Shaping a minibinder for ribosomal protein L15

The starting design is an 89-residue minibinder that sits against a helix and the adjoining loops of its target, the bacterial 50S ribosomal protein L15. Nothing here comes from experiment: all structures and binding effects are computational predictions.

Target sequence: MNVTELNRFEAGTEVTPELLMEQGIVKNPMSGIKVLGNGDLTVKLTVKANKFSQSAVEKIEAAGGKSEVI

Starting binder sequence: SEELSEEEIERKVKEAVKAFFRILISNGIKDADLPFETVMRIAENKAGVSTKKISKDTFLRILQEAGKELGVTVTRLSKDSFKAVFPEQ

From the binder's first helix, F20, I23 and L24 gather around target V57, while N27 lies against target F52 and hydrogen-bonds to its backbone. Binder L24, I29 and A32 meet target Q54, and binder L34 rests on target E58. From the binder's second helix, I42 covers target E58, E61 and A62, and R41 leans on target A62. Binder N45 hydrogen-bonds to the backbone of target E61 and A62 and touches G64, and binder K46 forms a salt bridge with target E61.

Each candidate carries one or more replacements in the binder and is compared with its parent, the best design up to that point.

Does I to Y at position 23 give the target a stronger partner than the parent? No, it is predicted to give a far weaker one. In the parent, this first-helix isoleucine makes a nonpolar contact with target V57. With tyrosine, the binder cannot be placed reliably on the target, so there are no new contacts to read. The large ring may crowd a space shared with binder F20 and L24.

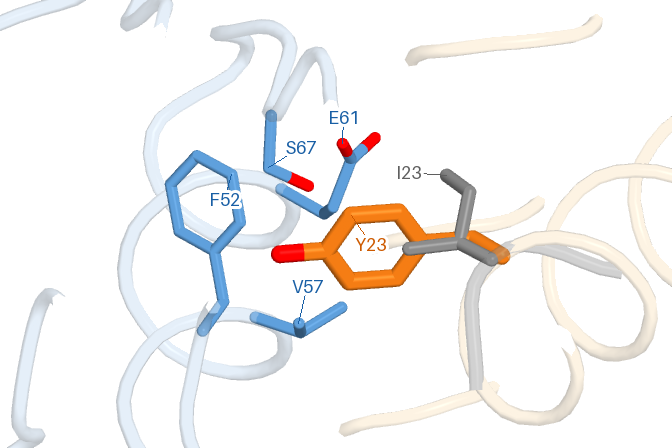
I to Y at position 23, overlaid on the parent's pose, with the old side chain in gray, the new one in orange and target F52, V57, E61 and S67 in blue. Dashes in these pictures mark polar contacts in a single prediction; only those that persist from model to model count as bonds in the text.

If N to Y at position 27 is made, would you call the result a stronger or weaker binder? Much weaker, by prediction. Asparagine, at the end of the first helix, both touches target F52 and bonds to its backbone, whereas the tyrosine candidate has no dependable bound arrangement. A bulky ring probably cannot reproduce the close approach of a small amide to a backbone.

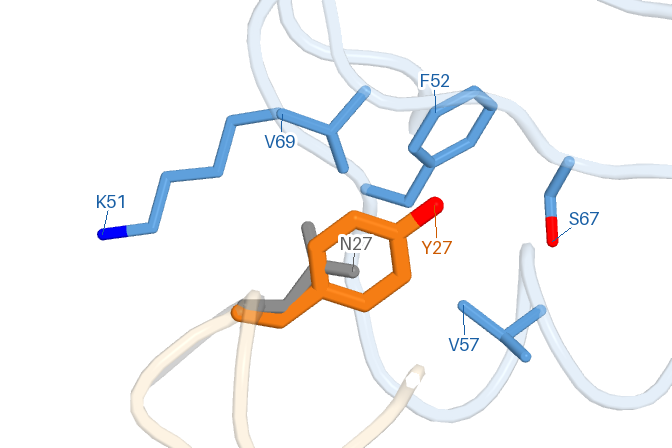
N to Y at position 27, overlaid on the parent's pose near target K51, F52 and V57.

With I to V at position 23, N to F at position 27, I to Q at position 29 and N to I at position 45, would the binder hold the target more firmly? No, its predicted hold is far less firm. The original residues meet target V57, F52, Q54 and the stretch from E61 to G64, respectively, and the candidate's placement is uncertain. Neither phenylalanine nor isoleucine can supply the side-chain hydrogen bonds of asparagine, though the loss cannot be assigned to any one replacement.

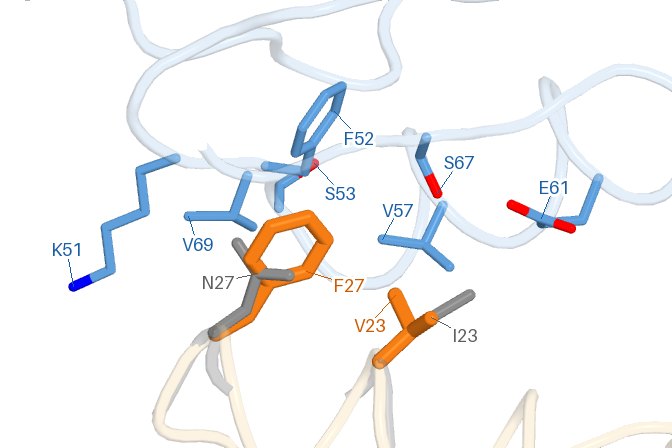
N to F at position 27 and I to V at position 23, overlaid on the parent's pose near target F52, V57 and E61.

Compare the candidate carrying I to V at position 29 with the parent: which binds more tightly? The parent does, by a wide computed margin. Binder I29 reaches from a loop to lie against target Q54, and with valine no convincing complex emerges. Valine is just one carbon smaller, which suggests that this contact depends on reach.

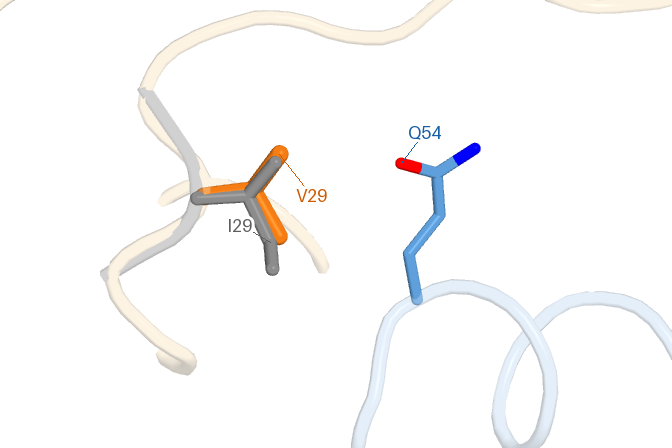
I to V at position 29, overlaid on the parent's pose beside target Q54.

Might S to A at position 26 be expected to make binding poorer? No, it is predicted to improve binding, and this candidate becomes the parent. Serine and alanine alike only graze target V69, so the contacts do not explain the gain. Alanine favors helical structure and may steady the first helix just before binder N27.

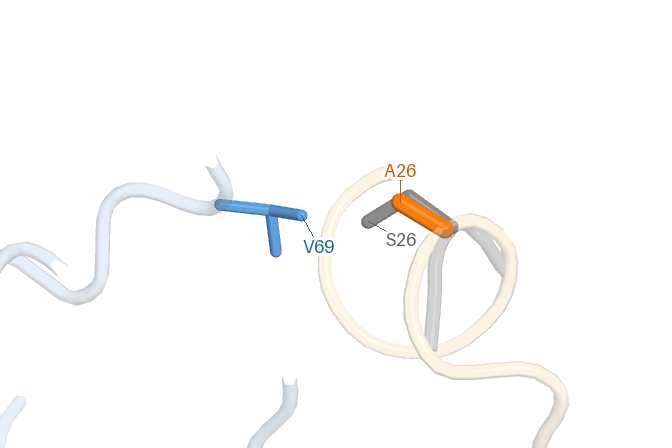
S to A at position 26, beside target V69.

Would R to V at position 41 give the target a stronger partner? No, the modelled partner is much weaker. The arginine in the second helix rests against target A62, while the valine candidate finds no well-defined place on the target. Valine is much shorter and less at home in a helix, and either property could contribute.

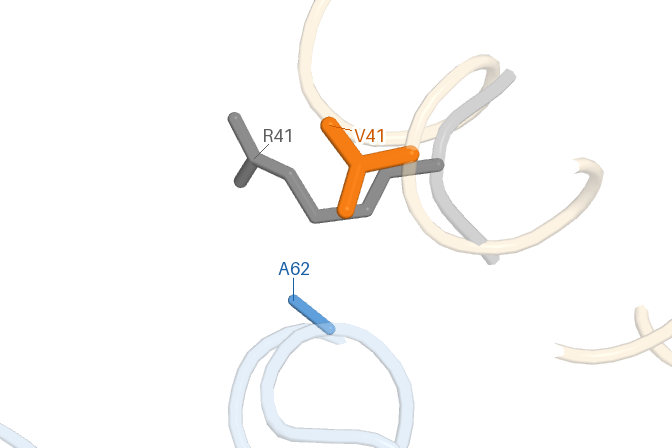
R to V at position 41, beside target A62.

Would you call the binder stronger or weaker after I to L at position 29? Weaker, according to the prediction. Leucine still meets target Q54, but the contacts around it shift: binder L24 loses touch with Q54, binder L34 gains it, and binder T38 comes against target E58. Leucine has the same size as isoleucine with different branching, so shape seems to affect how these neighbors settle.

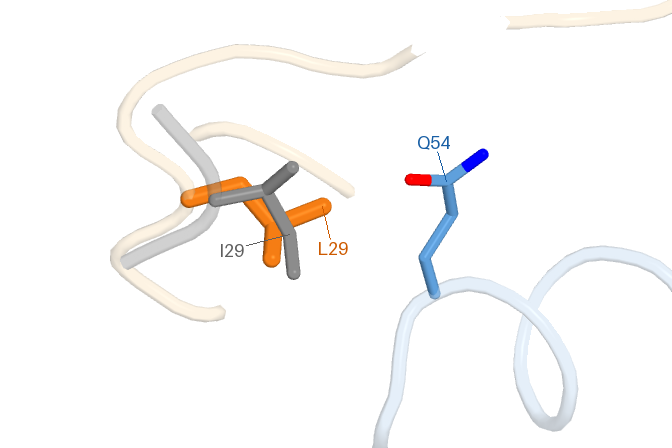
I to L at position 29, beside target Q54.

Given I to T at position 29, would the binder hold on more firmly? No, it is expected to hold far less firmly. Where isoleucine lies against target Q54, threonine leaves the whole binding arrangement in doubt. It is short like valine and also polar, which fits the idea that this loop position needs a longer nonpolar side chain.

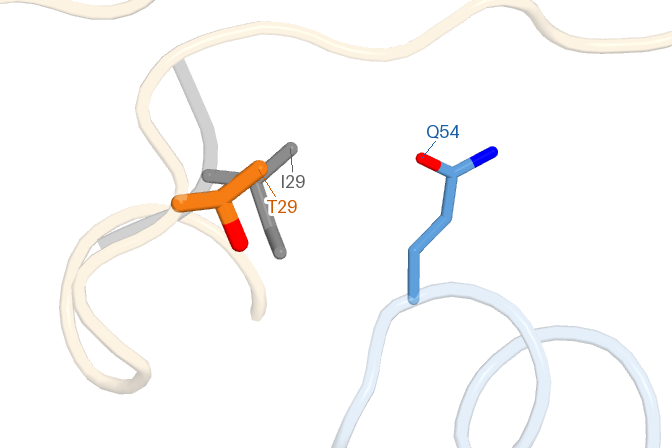
I to T at position 29, beside target Q54.

Which binds more tightly, the parent or the candidate with P to K at position 35? The candidate is predicted to, and it becomes the parent. The proline, in the binder's first strand, only brushes target E58, and the lysine makes no lasting target contact. Elsewhere, binder T38 now rests on target E58 and binder R41 hydrogen-bonds to the backbone of target A62. Removing proline's backbone constraint may let the second helix seat better, and a positive charge may suit the nearby target glutamates.

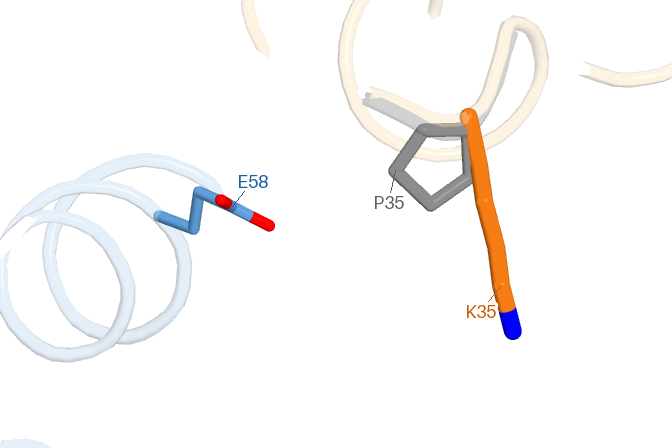
P to K at position 35, beside target E58.

Might binding suffer with I to L at position 23, I to L at position 29, L to N at position 34 and L to A at position 63? No, computed binding improves, and all four replacements pass into the new parent. Binder L23 keeps the contact with target V57 and also reaches E61, while binder L29 stays against target Q54. Binder N34 trades leucine's contact with target E58 for a hydrogen bond to Q54, whose amide suits a polar partner, and binder F20 now meets E58.

Position 63, in the binder's third helix, has no persistent target contact before or after. No single replacement can take the credit. Leucine at position 29 lowers predicted binding when made alone in an earlier parent, so here it may be either accommodated or outweighed.

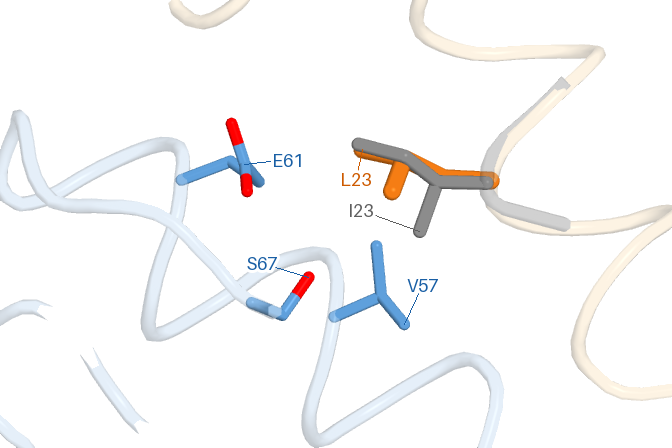
I to L at position 23, with target V57, E61 and S67.

Does N to D at position 27 offer the target a stronger partner than this parent? No, a far weaker one is predicted. Asparagine bonds to the backbone of target F52, whereas aspartate yields no trustworthy complex. The two are nearly alike in shape, but aspartate is charged and lacks the amide's hydrogen-bond donor. This suggests that the site needs a neutral donor as well as a compact side chain.

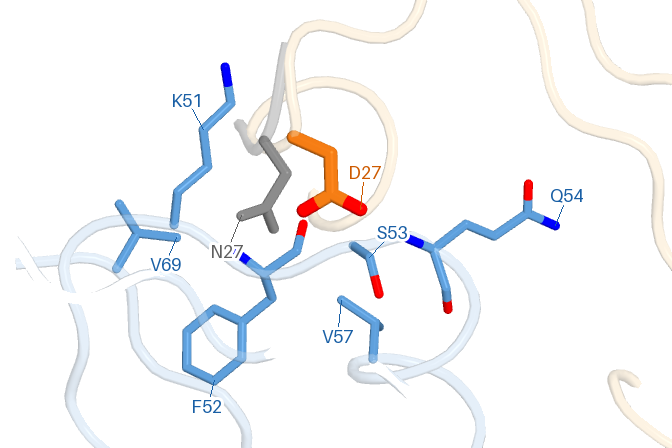
N to D at position 27, overlaid on the parent's pose near target K51, F52 and Q54.

If F to L at position 20, N to E at position 27, L to D at position 29 and I to E at position 42 are made together, is the binder stronger or weaker? Much weaker, as computed. In the parent, these positions span target F52, Q54, V57, E58, E61 and A62, and the candidate has no clear placement. Glutamate at position 42 would bring negative charge up to target E58 and E61, so repulsion is plausible, but its effect cannot be separated from the others.

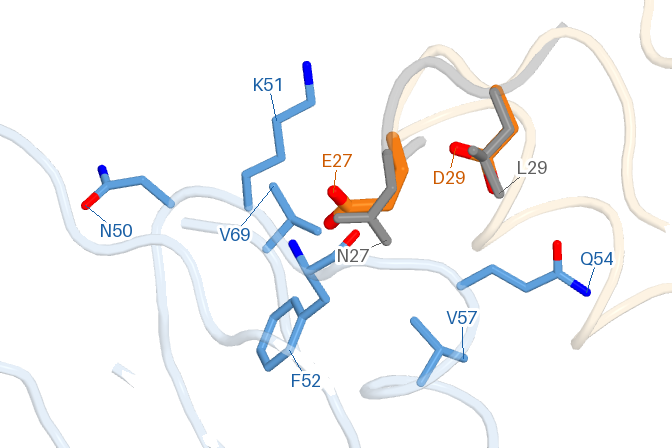
N to E at position 27 and L to D at position 29, overlaid on the parent's pose near target K51, F52 and Q54.

Would R to V at position 41, made in the present parent, give a firmer hold? No, the predicted hold is less firm. Valine still touches target A62, but its side chain cannot make arginine's hydrogen bond to that residue's backbone, which probably contributes to the loss. The penalty is smaller than in the earlier parent, a sign that a replacement's cost depends on the rest of the design.

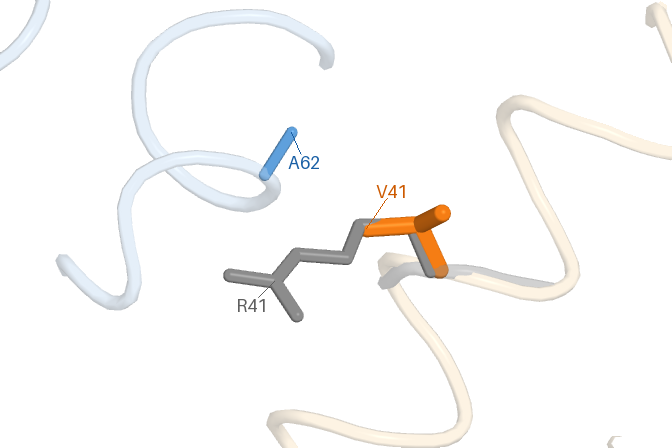
R to V at position 41, with target A62.

Set the candidate with E to R at position 6 beside the parent: which binds more tightly? Neither, as they look about equivalent in the prediction, and the parent is kept. This position lies early in the first helix, where neither side chain keeps in touch with the target. That is probably why even a reversal of charge matters so little.

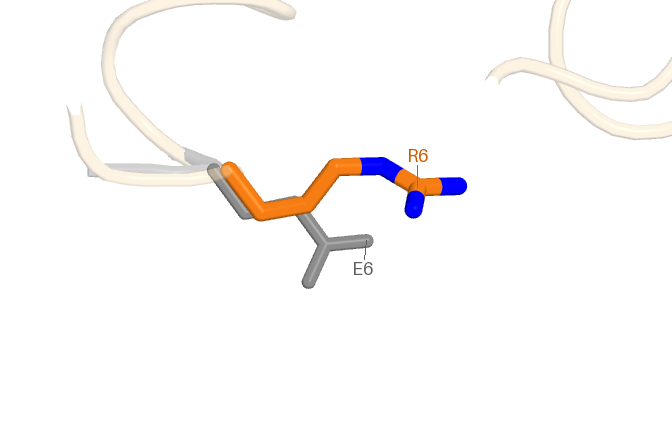
E to R at position 6, with no target residue near enough to be drawn.

Might the candidate with N to E at position 27 bind more poorly? Yes, far poorer binding is expected. The parent's close fit against target F52 gives way to an uncertain arrangement. Glutamate shares aspartate's charge and lack of a donor, and its extra length apparently offers no substitute for asparagine's bond to the backbone.

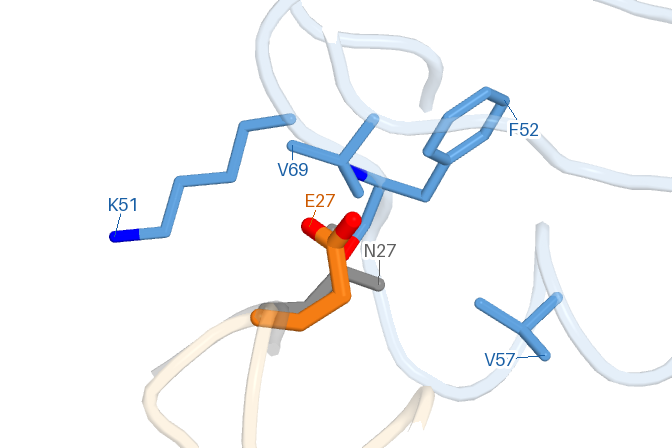
N to E at position 27, overlaid on the parent's pose near target K51, F52, V57 and V69.

Could L to T at position 29 give the target a stronger partner? No, the computed partner is far weaker. Leucine lies against target Q54, but with threonine the binder cannot be positioned with any certainty. Threonine thus fares badly in place of either isoleucine or leucine, likely because it offers too little nonpolar bulk.

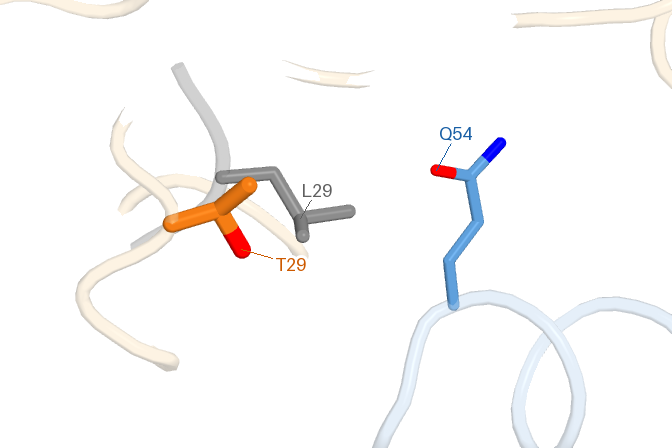
L to T at position 29, beside target Q54.

After A to G at position 32, would you call the binder stronger or weaker? Far weaker, by prediction. This first-strand alanine only skims target Q54 in the parent, yet glycine leaves no reliable bound arrangement. So faint a contact hardly explains the loss. Glycine's flexibility may instead loosen the segment that presents binder L29 and N34 to the target.

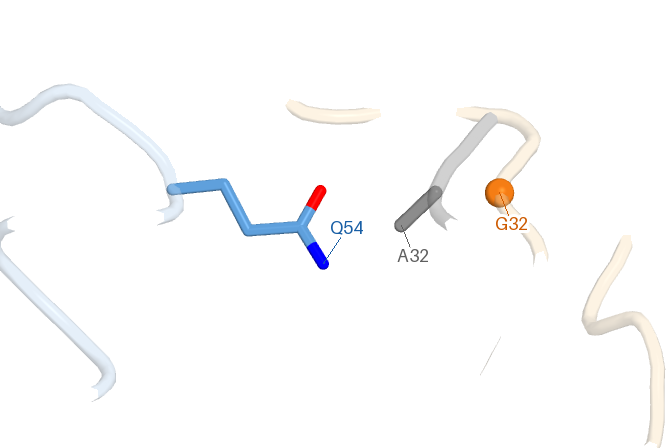
A to G at position 32, beside target Q54.

With L to Q at position 23, N to D at position 27, R to K at position 41 and I to M at position 42, would the binder grip more firmly? No, its modelled grip is much looser. The parent uses these positions to meet target F52, V57, E58, E61 and A62, and where the candidate sits is unresolved. Aspartate at position 27 causes a large predicted loss alone and could suffice here, so little can be learned about the other replacements.

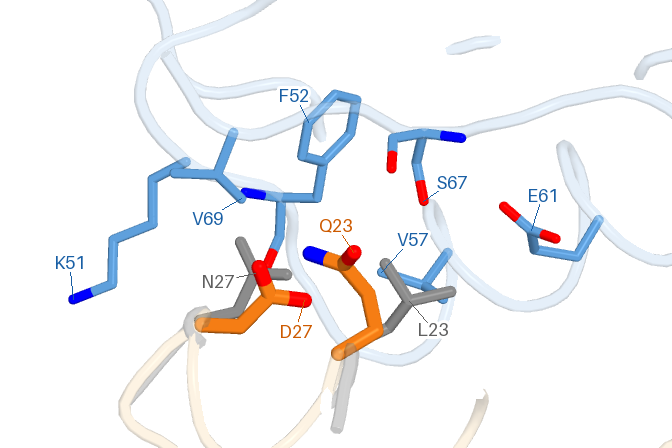
N to D at position 27 and L to Q at position 23, overlaid on the parent's pose near target F52, V57 and E61.

Compare L to Y at position 24 with the parent: which binds more tightly? The parent does, by a large predicted margin. In the first helix, tyrosine keeps leucine's contacts with target Q54 and V57 and adds a hydrogen bond to target E58, while binder F20 loses its contact with E58. The larger ring may disturb the nonpolar cluster, although the contacts do not fully explain so large a drop.

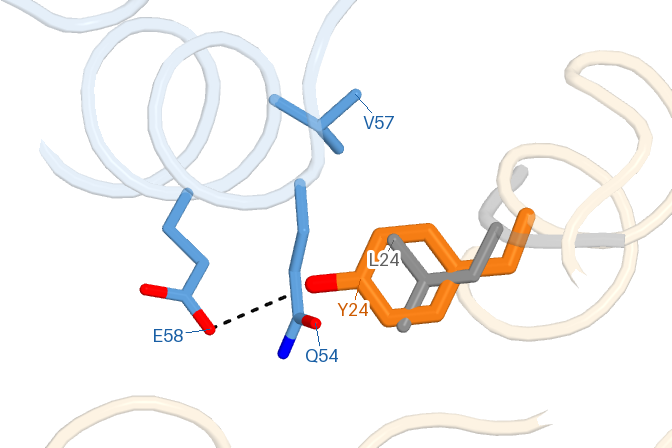
L to Y at position 24, with target Q54, V57 and E58.

The best design overall is predicted to bind far better than the start. It carries S to A at position 26, P to K at position 35, and the jointly introduced I to L at positions 23 and 29, L to N at position 34 and L to A at position 63. Its interface is modelled with confidence and also includes a hydrogen bond from the backbone of binder D33 to target Q54.

Final binder sequence: SEELSEEEIERKVKEAVKAFFRLLIANGLKDADNKFETVMRIAENKAGVSTKKISKDTFLRIAQEAGKELGVTVTRLSKDSFKAVFPEQ

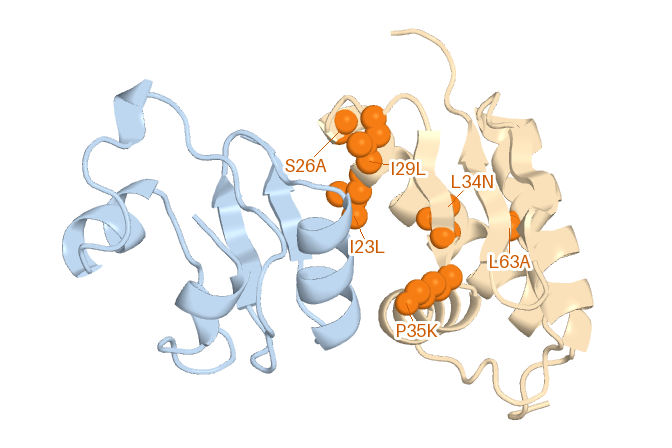
The whole final complex, with the target in pale blue, the binder in pale orange and the side chains that differ from the start as orange spheres.

For this target, the predictions favor a nonpolar cluster of binder F20, L23 and L24 around target V57, with asparagine at position 27 bonding to the backbone of target F52. Beside target Q54, they favor isoleucine or leucine at binder position 29, depending on context, along with alanine at 32, and the best design adds an amide partner at 34. Alanine at binder position 26 and lysine at 35 help despite little direct contact.

On the binder's second helix, the predictions favor arginine over valine at position 41, against target A62. Binder T38 and nonpolar I42 lie along the target helix, N45 bonds to its backbone and positive K46 pairs with target E61, although none of these is tested alone. The predictions argue against tyrosine at binder positions 23, 24 and 27, acidic residues at 27, short side chains at 29 and glycine at 32.